# Engineering an antibody Fv against the Pus10 THUMP domain

The target is the THUMP domain of the tRNA pseudouridine synthase Pus10 from *Acidilobus saccharovorans*.

Target sequence: QVYVELFGSPPEHRSCYICNDALDKFLDEMPQRVADAVKEWGGSTFLVGAKVDPGVIAREERIKAEFGLAFGESIKSEIKRELGKRAQQLGPKVSFDRPDVVVMVSFPDGSVSVQPRR

Starting Fv, with heavy (HC) and light (LC) chains each numbered sequentially: VH: EVQLVQSGAEVKKPGASVKVSCKASGYTFTDYDMYWVRQAPGQGLEWIGEIDPDNDKKNFNEKFKSRATLTVDTSTSTAYLELSSLRSEDTAVYYCAREPAYAYWGQGTLVTVSS VL: DIQMTQSPSSLSASVGDRVTITCKASQNIDFFLAWFQQKPGKAPKGLIYSADTLQSGVPSRFSGSGSGTDFTLTISSLQPEDFATYYCQQYYTSRGTFGQGTKVEIK

The predicted pose of the binder on its target:
């Protein structure tokens, strides 16, 4: 209640109350790294996978419970959606059924690994 | 190939519980969220909830939150939906589906609730 | 929640006709829109994702367009096997909301 009164309700597509600034920075920086990883592999299509630090998840769930906040967007889902959208603008294309690579990212630390799908 | 194979049809009485299984194959089970959706006869698709098999994080449609339980068994790559306190309006085909964009669906499990 | 409204609710058309189904979102969902086909007694089958991207194995007579709030599924030359109900679905949020469906009947 207090958090919502001070900051308003988050948009339906946003996932963080506490980690919002860190997530915005992550979403600004990581699209280029995703696109670079696809290019470095030699592929043209990709899918984003995400791992979210369990501590971040626990803190956000605690705030939601403490302030009676409604269902929010999953951090993992927001990352996958936004990084897929933004990295696609840099050259490679998203493919849900037959990507050349799956690019795994970790939030908040920013590490990237590539898993081939050919 | 990605496959989601669900358990067979169930007939239940009001007040009972049902547990529907969804066995996944053809991909790394913990890499993708699993969705549960139902469709009552002649009706559209209704989202029940989702589960992340990697960390057991769950989200529910508020309508079902008090009666629905979502679990996974990573050793068998199987997701489960349990719905308790069944009513006649819970008669529906229940589907599991996998992300992204509900690209993969199980064959559906008919649950019939009748007195 | 984001609401998805399809038009029309049903239509009848002849083999070879061009069929157009529309879907409106209650708020901007960018291109995060999928289309599904469902035949009686079967699970939904994905046709299109990202508004305009055809899934593998889907016939080229199916196409999608649109962004933002207004989206269109087109079947360029209707075939007898296209008798089905079609759903749009937003996946801009994890919940994923479906339209109410459009039943396509072959004359």
């Amino acid at each position: 209640q207090v958090y919502v009164e001070l900051f308003g309700s988050p948009p339906e597509h946003r996932s963080c109350y506490i980690c919002n600034d860190a997530l915005d920075k992550f979403l600004d920086e990581m699209p280029q790294r995703v696109a670079d990883a696809v290019k470095e592999w030699g592929g043209s299509t990709f899918l984003v996978g995400a791992k979210v630090d369990p501590g971040v998840i626990a803190r956000e769930e605690r705030i939601k419970a403490e302030f009676g906040l409604a269902f929010g967007e999953s951090i993992k889902s927001e990352i996958k959606r936004e990084l897929g959208k933004r990295a696609q603008q840099l050259g490679p294309k998203v493919s849900f059924d037959r990507p050349d690579v799956v690019v795994m990212v970790s939030f908040p630390d920013g590490s990237v690994s590539v898993q081939p799908r050919r | 190939e990605v496959q989601l194979v669900q358990s067979g049809a169930e007939v239940k009485k009001p007040g009972a519980s049902v547990k529907v299984s969804c066995k996944a194959s053809g991909y790394t089970f913990t890499d993708y969220d699993m969705y549960w959706v139902r469709q009552a006869p002649g009706q559209g698709l209704e989202w029940i909830g989702e589960i992340d098999p990697d960390n057991d994080k769950k989200n529910f449609n508020e309508k079902f939150k008090s009666r629905a339980t979502l679990t996974v068994d990573t050793s068998t790559s199987t997701a489960y939906l349990e719905l308790s306190s069944l009513r006649s309006e819970d008669t529906a085909v229940y589907y599991c589906a996998r992300e992204p964009a509900y690209a993969y669906w199980g064959q559906g499990t008919l649950v019939t609730v009748s007195s | 929640d984001i609401q998805m409204t399809q038009s029309p609710s049903s239509l009848s058309a002849s083999v070879g006709d061009r069929v157009t189904i529309t879907c409106k979102a209650s708020q901007n969902i960018d291109f995060f829109l999928a289309w599904f086909q469902q035949k009686p007694g079967k699970a939904p089958k994905g046709l299109i994702y990202s508004a305009d991207t055809l899934q593998s194995g889907v016939p080229s007579r199916f196409s999608g367009s649109g962004s933002g709030t207004d989206f269109t599924l087109t079947i360029s030359s209707l075939q007898p096997e296209d008798f089905a109900t079609y759903y749009c679905q937003q996946y801009y949020t994890s919940r994923g909301t479906f339209g109410q469906g459009t039943k396509v009947e072959i004359k």

All structures and effects on binding described here are computed predictions, not measurements.

## Round 1

The CDR-H2 pair HC Asn55→Asp/Lys57→Glu greatly underperforms the starting design in silico. Originally, HC Asn55 grazes target Ile57 and HC Lys57 forms a salt bridge with target Glu61. The mutant cannot be placed reliably. Adding two carboxylates to an already acidic loop may be unfavorable, and the starting design remains the running best.

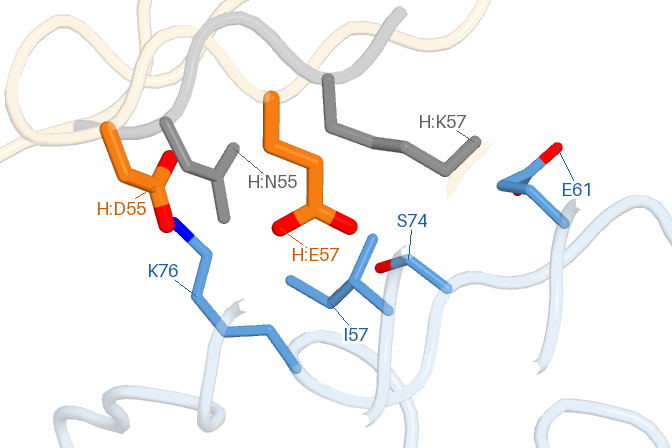
HC Asn55→Asp/Lys57→Glu, with old side chains gray, new ones orange, and target Ile57, Glu61, Ser74 and Lys76 blue. Only one of the repeated predictions is pictured each time, with dashes for its possible hydrogen bonds; the text counts only contacts that most of the models share.

## Round 2

HC Asn55→Phe/LC Thr93→Arg is expected to be a much weaker binder. Beforehand, HC Asn55 lies at the edge of the interface, while LC Thr93 in CDR-L3 rests against target Glu12 and His13. Both replacements add bulk, but without a dependable pose neither can be singled out.

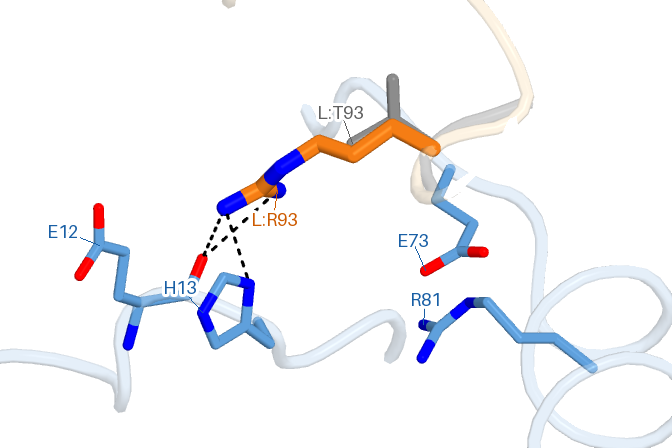
LC Thr93→Arg beside target Glu12, His13, Glu73 and Arg81.

## Round 3

HC Lys57→Glu/LC Phe31→Glu performs about as well as the running best in silico and is not kept. HC Glu57 touches target Ile57 but faces a like charge at target Glu61, replacing the salt bridge. In CDR-L1, LC Glu31 lies against target Lys85, as phenylalanine did. New contacts from HC Asp33 and Asp52 to target Lys76 may offset the lost bridge.

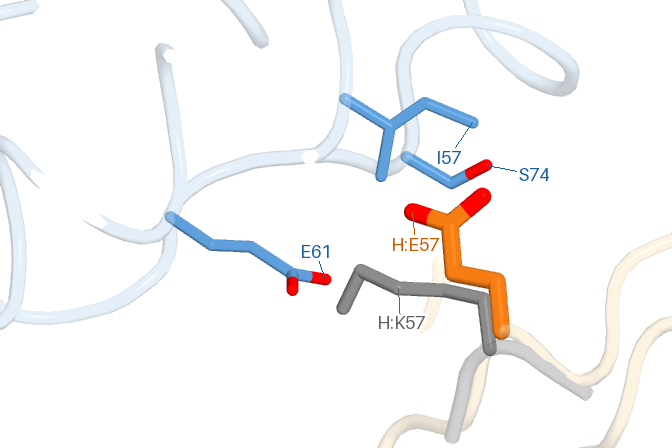
HC Lys57→Glu with target Ile57, Glu61 and Ser74.

## Round 4

LC Phe32→Asp, in CDR-L1, underperforms by a wide margin in silico. The original ring lies against the target's helical residues Arg81 and Lys85, and the mutant yields no trustworthy pose. Although aspartate complements their charges, the long aliphatic stems of these residues probably favor a nonpolar partner here.

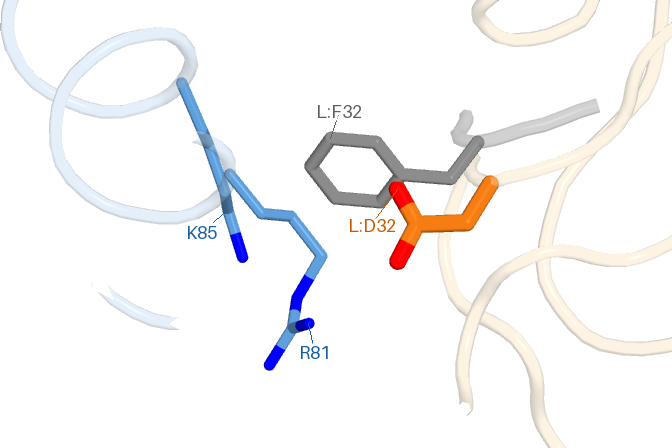
LC Phe32→Asp, laid onto the earlier design's pose, with target Arg81 and Lys85.

## Round 5

LC Phe31→Tyr leaves predicted binding essentially unchanged and is not adopted. Either ring contacts target Lys85, and the hydroxyl finds no new partner. Together with round 3, this suggests a fairly tolerant position.

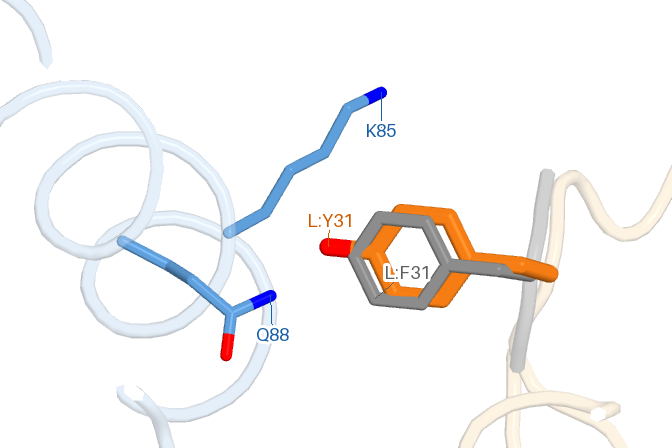
LC Phe31→Tyr near target Lys85 and Gln88.

## Round 6

HC Lys57→Glu/LC Asp30→Glu outperforms the starting design in silico and becomes the running best. LC Glu30, in CDR-L1, preserves the salt bridge to target Lys85. HC Glu57 again trades its bridge to target Glu61 for a like-charge approach, while HC Asp52 gains packing against target Lys76. The longer acid at LC 30 may reach its partner more comfortably, but neither mutation is tested alone.

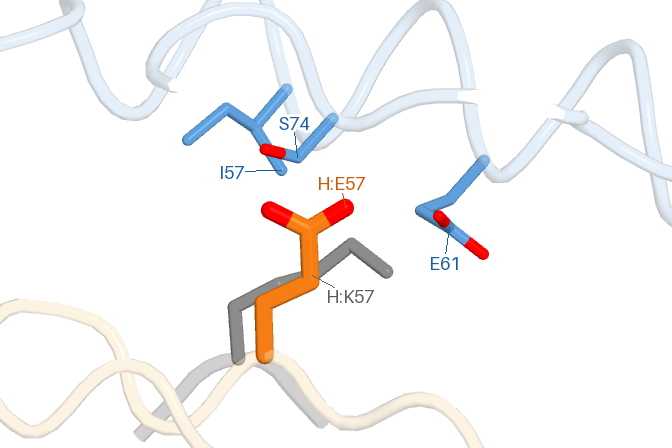
HC Lys57→Glu among target Ile57, Glu61 and Ser74.

## Round 7

HC Asn55→Val/LC Ser56→Trp is expected to bind far more weakly than the running best. Valine retains asparagine's contact with target Ile57. In CDR-L2, tryptophan keeps the contact with target Arg98 and the backbone hydrogen bond to target Asp97, but loses serine's side-chain bond to that aspartate. This may contribute, as may the loss of CDR-L3 contacts with target His13 and Glu73.

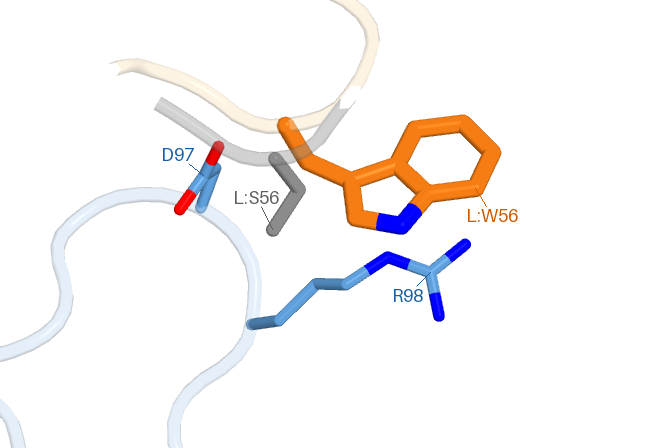
LC Ser56→Trp beside target Asp97 and Arg98.

## Round 8

LC Glu30→Asp/Phe32→Tyr markedly underperforms in silico. In the running best, LC Glu30 pairs with target Lys85 and LC Phe32 covers target Arg81 and Lys85; the mutant's placement is uncertain. Since the starting design accommodates aspartate at LC 30, the added hydroxyl is a plausible culprit, though the reversion may also cost something.

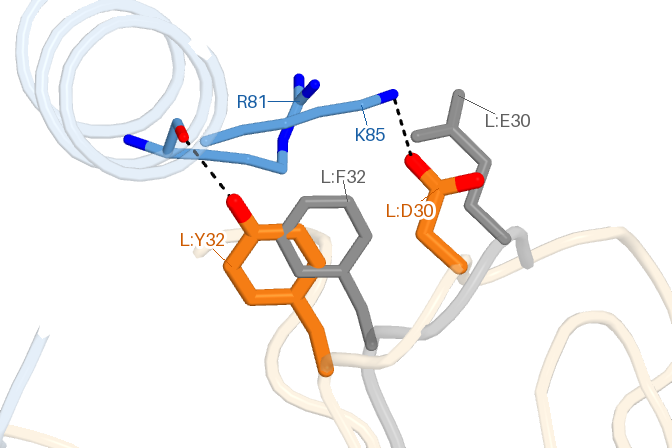
LC Glu30→Asp/Phe32→Tyr with target Arg81 and Lys85.

## Round 9

HC Asp33→Leu/LC Ser94→Asp is expected to be a weaker binder. Beforehand, HC Asp33 in CDR-H1 brushes target Lys76 and Ser77, and LC Ser94 in CDR-L3 makes a backbone hydrogen bond with target Glu73. The mutant docks differently: HC Leu33 skims target Asp97 and Arg98, while LC Asp94 forms a salt bridge and backbone hydrogen bond with that arginine. These apparently do not compensate for leaving the earlier arrangement.

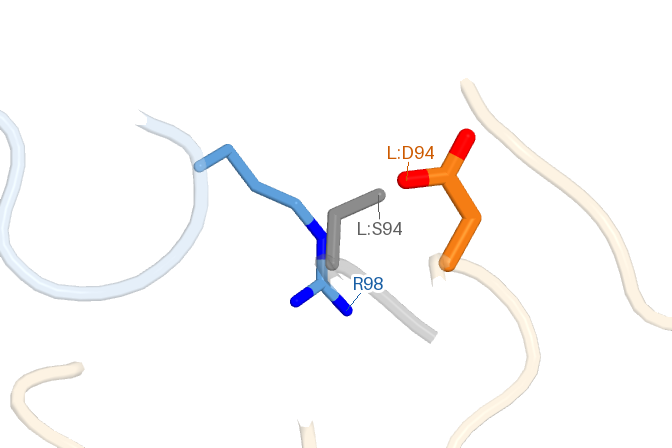
LC Ser94→Asp and target Arg98, with the old binder laid onto the new pose.

## Round 10

HC Tyr32→Leu, in CDR-H1, roughly matches the running best in silico and is not retained. Both side chains meet Leu47 on a target strand, suggesting that an aliphatic group can supply this hydrophobic contact. Polar contacts appear elsewhere with target Lys51, Lys80 and Asp97, while LC Tyr92 leaves target His13.

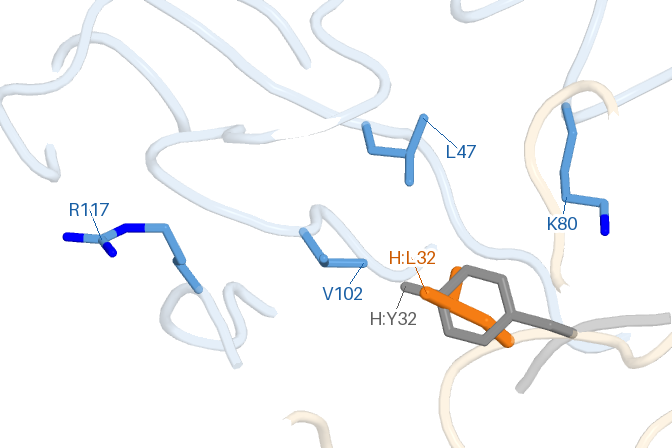
HC Tyr32→Leu near target Leu47, Lys80, Val102 and Arg117.

## Round 11

With HC Tyr32→Arg, predicted binding is much weaker. Tyrosine sits against target Leu47, whereas the arginine variant has no reliable pose. A positive charge probably suits this nonpolar patch poorly, especially with target Lys80 and Arg117 nearby.

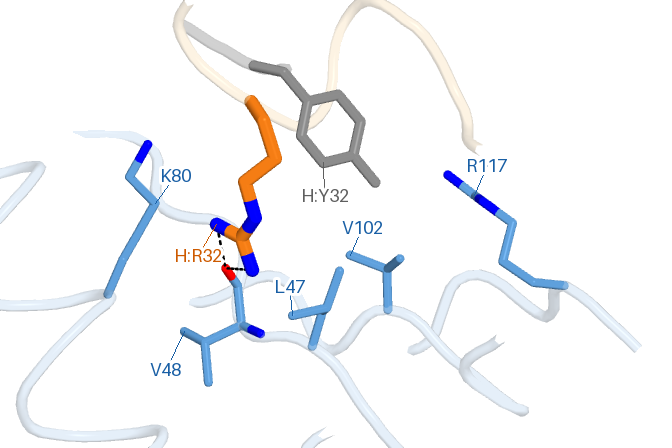
HC Tyr32→Arg with target Leu47, Val48, Lys80, Val102 and Arg117.

## Round 12

HC Asp54→Thr/LC Tyr92→Ser substantially underperforms in silico. In CDR-H2, threonine gives up the salt bridge to target Lys51 and finds no lasting partner. In CDR-L3, serine retains the backbone hydrogen bond to target Arg81 but loses the ring's contact with target His13. The bond between LC Ser94 and target Glu73 also disappears. Because round 10 tolerates losing the His13 contact, the missing salt bridge seems the likelier cause.

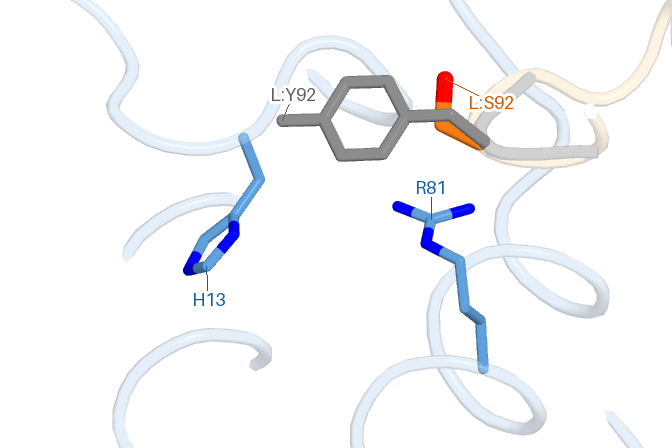
LC Tyr92→Ser beside target His13 and Arg81.

## Round 13

HC Asn55→Arg is expected to be a stronger binder and joins the round 6 mutations in the running best. Its contact shifts from target Ile57 to the helical Pro54. Elsewhere, HC Asp33 gains a salt bridge to target Lys80 and LC Tyr92 settles against target Arg81, although HC Asp31 loses its bridge to target Lys51. Arginine's reach may improve packing, and its charge may help balance the acidic CDR-H2.

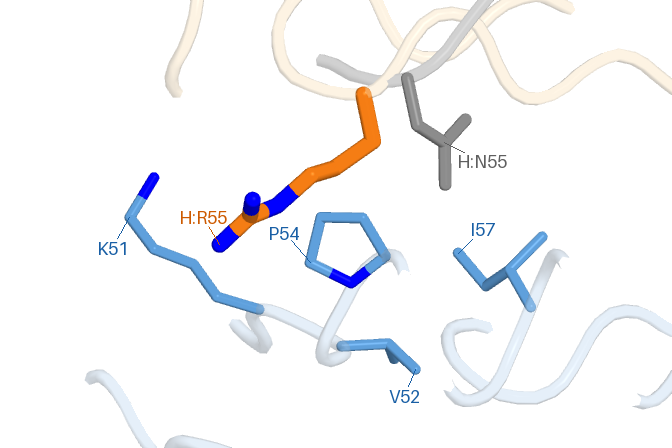
HC Asn55→Arg with target Lys51, Val52, Pro54 and Ile57.

## Round 14

The CDR-L3 pair LC Tyr91→Leu/Thr93→Arg greatly underperforms in silico. Leucine fails to maintain tyrosine's contact with Phe96 in a target loop. Arginine hydrogen-bonds to target His13 and lies against target Glu73, both of which threonine only grazes. Lost aromatic packing could outweigh those gains, but LC Arg93 also appears in the unsuccessful round 2, so either mutation may be responsible.

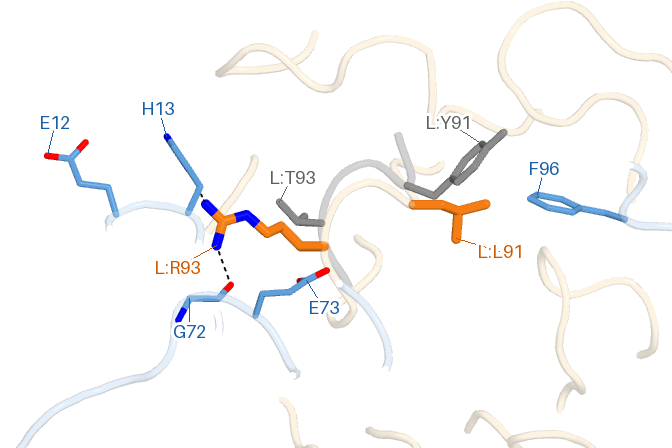
LC Tyr91→Leu/Thr93→Arg near target Glu12, His13, Gly72, Glu73 and Phe96.

## Round 15

A much weaker binder is expected from HC Pro100→Leu/Ala101→Met in CDR-H3. Proline touches both target Leu47 and Phe96, whereas leucine keeps only Leu47. Methionine contacts target Phe96, as alanine does. The larger side chains may crowd this patch, and removing proline may loosen the loop.

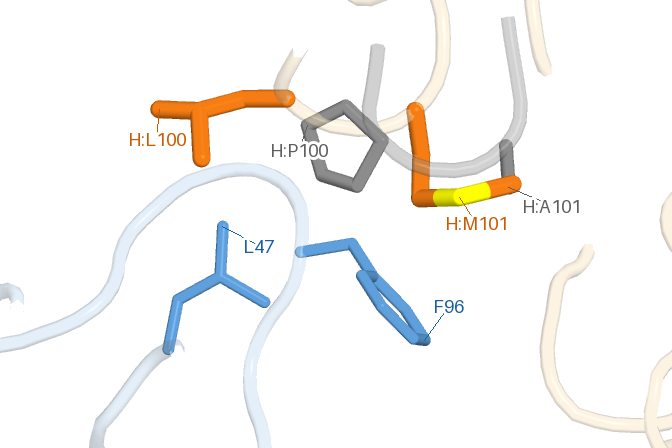
HC Pro100→Leu/Ala101→Met with target Leu47 and Phe96.

## Round 16

HC Arg55→Asp underperforms severely in silico. Packing against target Pro54 disappears, and aspartate makes only glancing contact with target Lys51 and Lys76. A new salt bridge from HC Glu57 to target Lys76 does not rescue the design. Consistent with round 1, a short acid seems ill suited to this already negative loop.

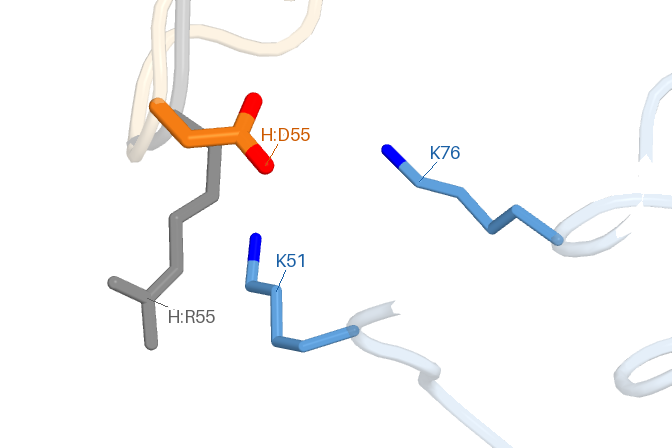
HC Arg55→Asp near target Lys51 and Lys76, with the old binder laid onto the new pose.

## Round 17

HC Tyr32→Phe/LC Thr93→Tyr outperforms the running best in silico and is kept. In the preceding design, HC Tyr32 touches and hydrogen-bonds to target Arg117; phenylalanine instead nestles against target Leu47 and Val102. LC Tyr93 lies against target Glu73, which threonine scarcely reaches. Better nonpolar packing and a broader CDR-L3 contact could both help, but their contributions are not separated.

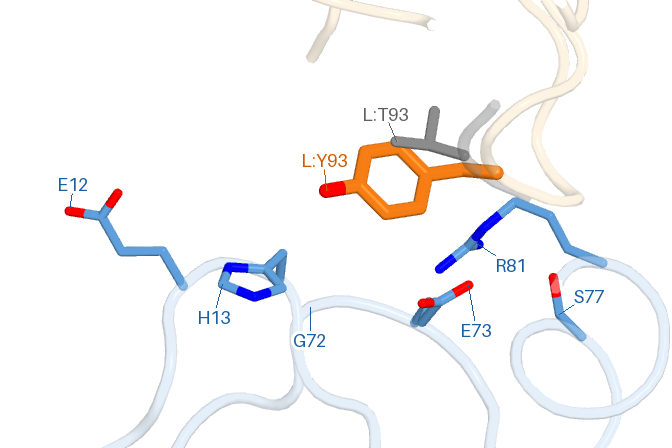
LC Thr93→Tyr with target Glu12, His13, Gly72, Glu73, Ser77 and Arg81.

## The resulting design

The overall best carries HC Tyr32→Phe/Asn55→Arg/Lys57→Glu and LC Asp30→Glu/Thr93→Tyr. It is expected to be a much stronger binder than the starting Fv, and its interface is modelled with confidence.

Final sequence: VH: EVQLVQSGAEVKKPGASVKVSCKASGYTFTDFDMYWVRQAPGQGLEWIGEIDPDRDEKNFNEKFKSRATLTVDTSTSTAYLELSSLRSEDTAVYYCAREPAYAYWGQGTLVTVSS VL: DIQMTQSPSSLSASVGDRVTITCKASQNIEFFLAWFQQKPGKAPKGLIYSADTLQSGVPSRFSGSGSGTDFTLTISSLQPEDFATYYCQQYYYSRGTFGQGTKVEIK

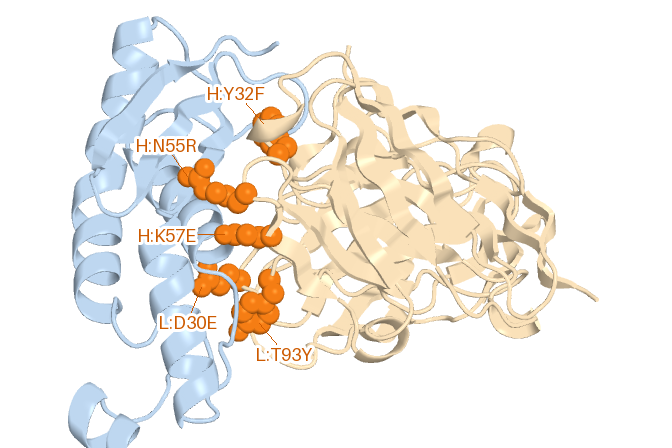
The whole final complex, with the target pale blue, the binder pale orange and side chains that differ from the start as orange spheres.

## What the target wants from a binder

The predictions favor close packing around target Leu47, Phe96 and Val102. This comes from a hydrophobic residue at HC 32, compact HC Pro100 and Ala101, and the rings of LC Tyr49 and Tyr91. LC Phe32 provides a further nonpolar surface for target Arg81 and Lys85, while LC Tyr92 and Tyr93 meet target Arg81 and Glu73, respectively.

The favored design also pairs acids with the target's lysines: HC Asp54 with Lys51, HC Asp33 and Asp52 with Lys76, HC Glu99 with Lys80, and LC Glu30 with Lys85. LC Ser56 and HC Tyr104 hydrogen-bond to the target loop around Asp97. Arginine at HC 55, the only improvement isolated by a single mutation, ends up against target Pro54 and hydrogen-bonded to the backbone of target Val52. LC 31 appears more permissive.

The predictions argue most directly against arginine at HC 32 and aspartate at either LC 32 or HC 55. Paired mutations suggest, less certainly, avoiding extra bulk at HC 100, HC 101 and LC 56, a hydroxyl on LC Phe32, arginine at LC 93, and the loss of HC Asp54 or the LC Tyr91 ring. Although this surface is rich in basic residues, the predictions favor preserving its close packing over simply adding negative charge.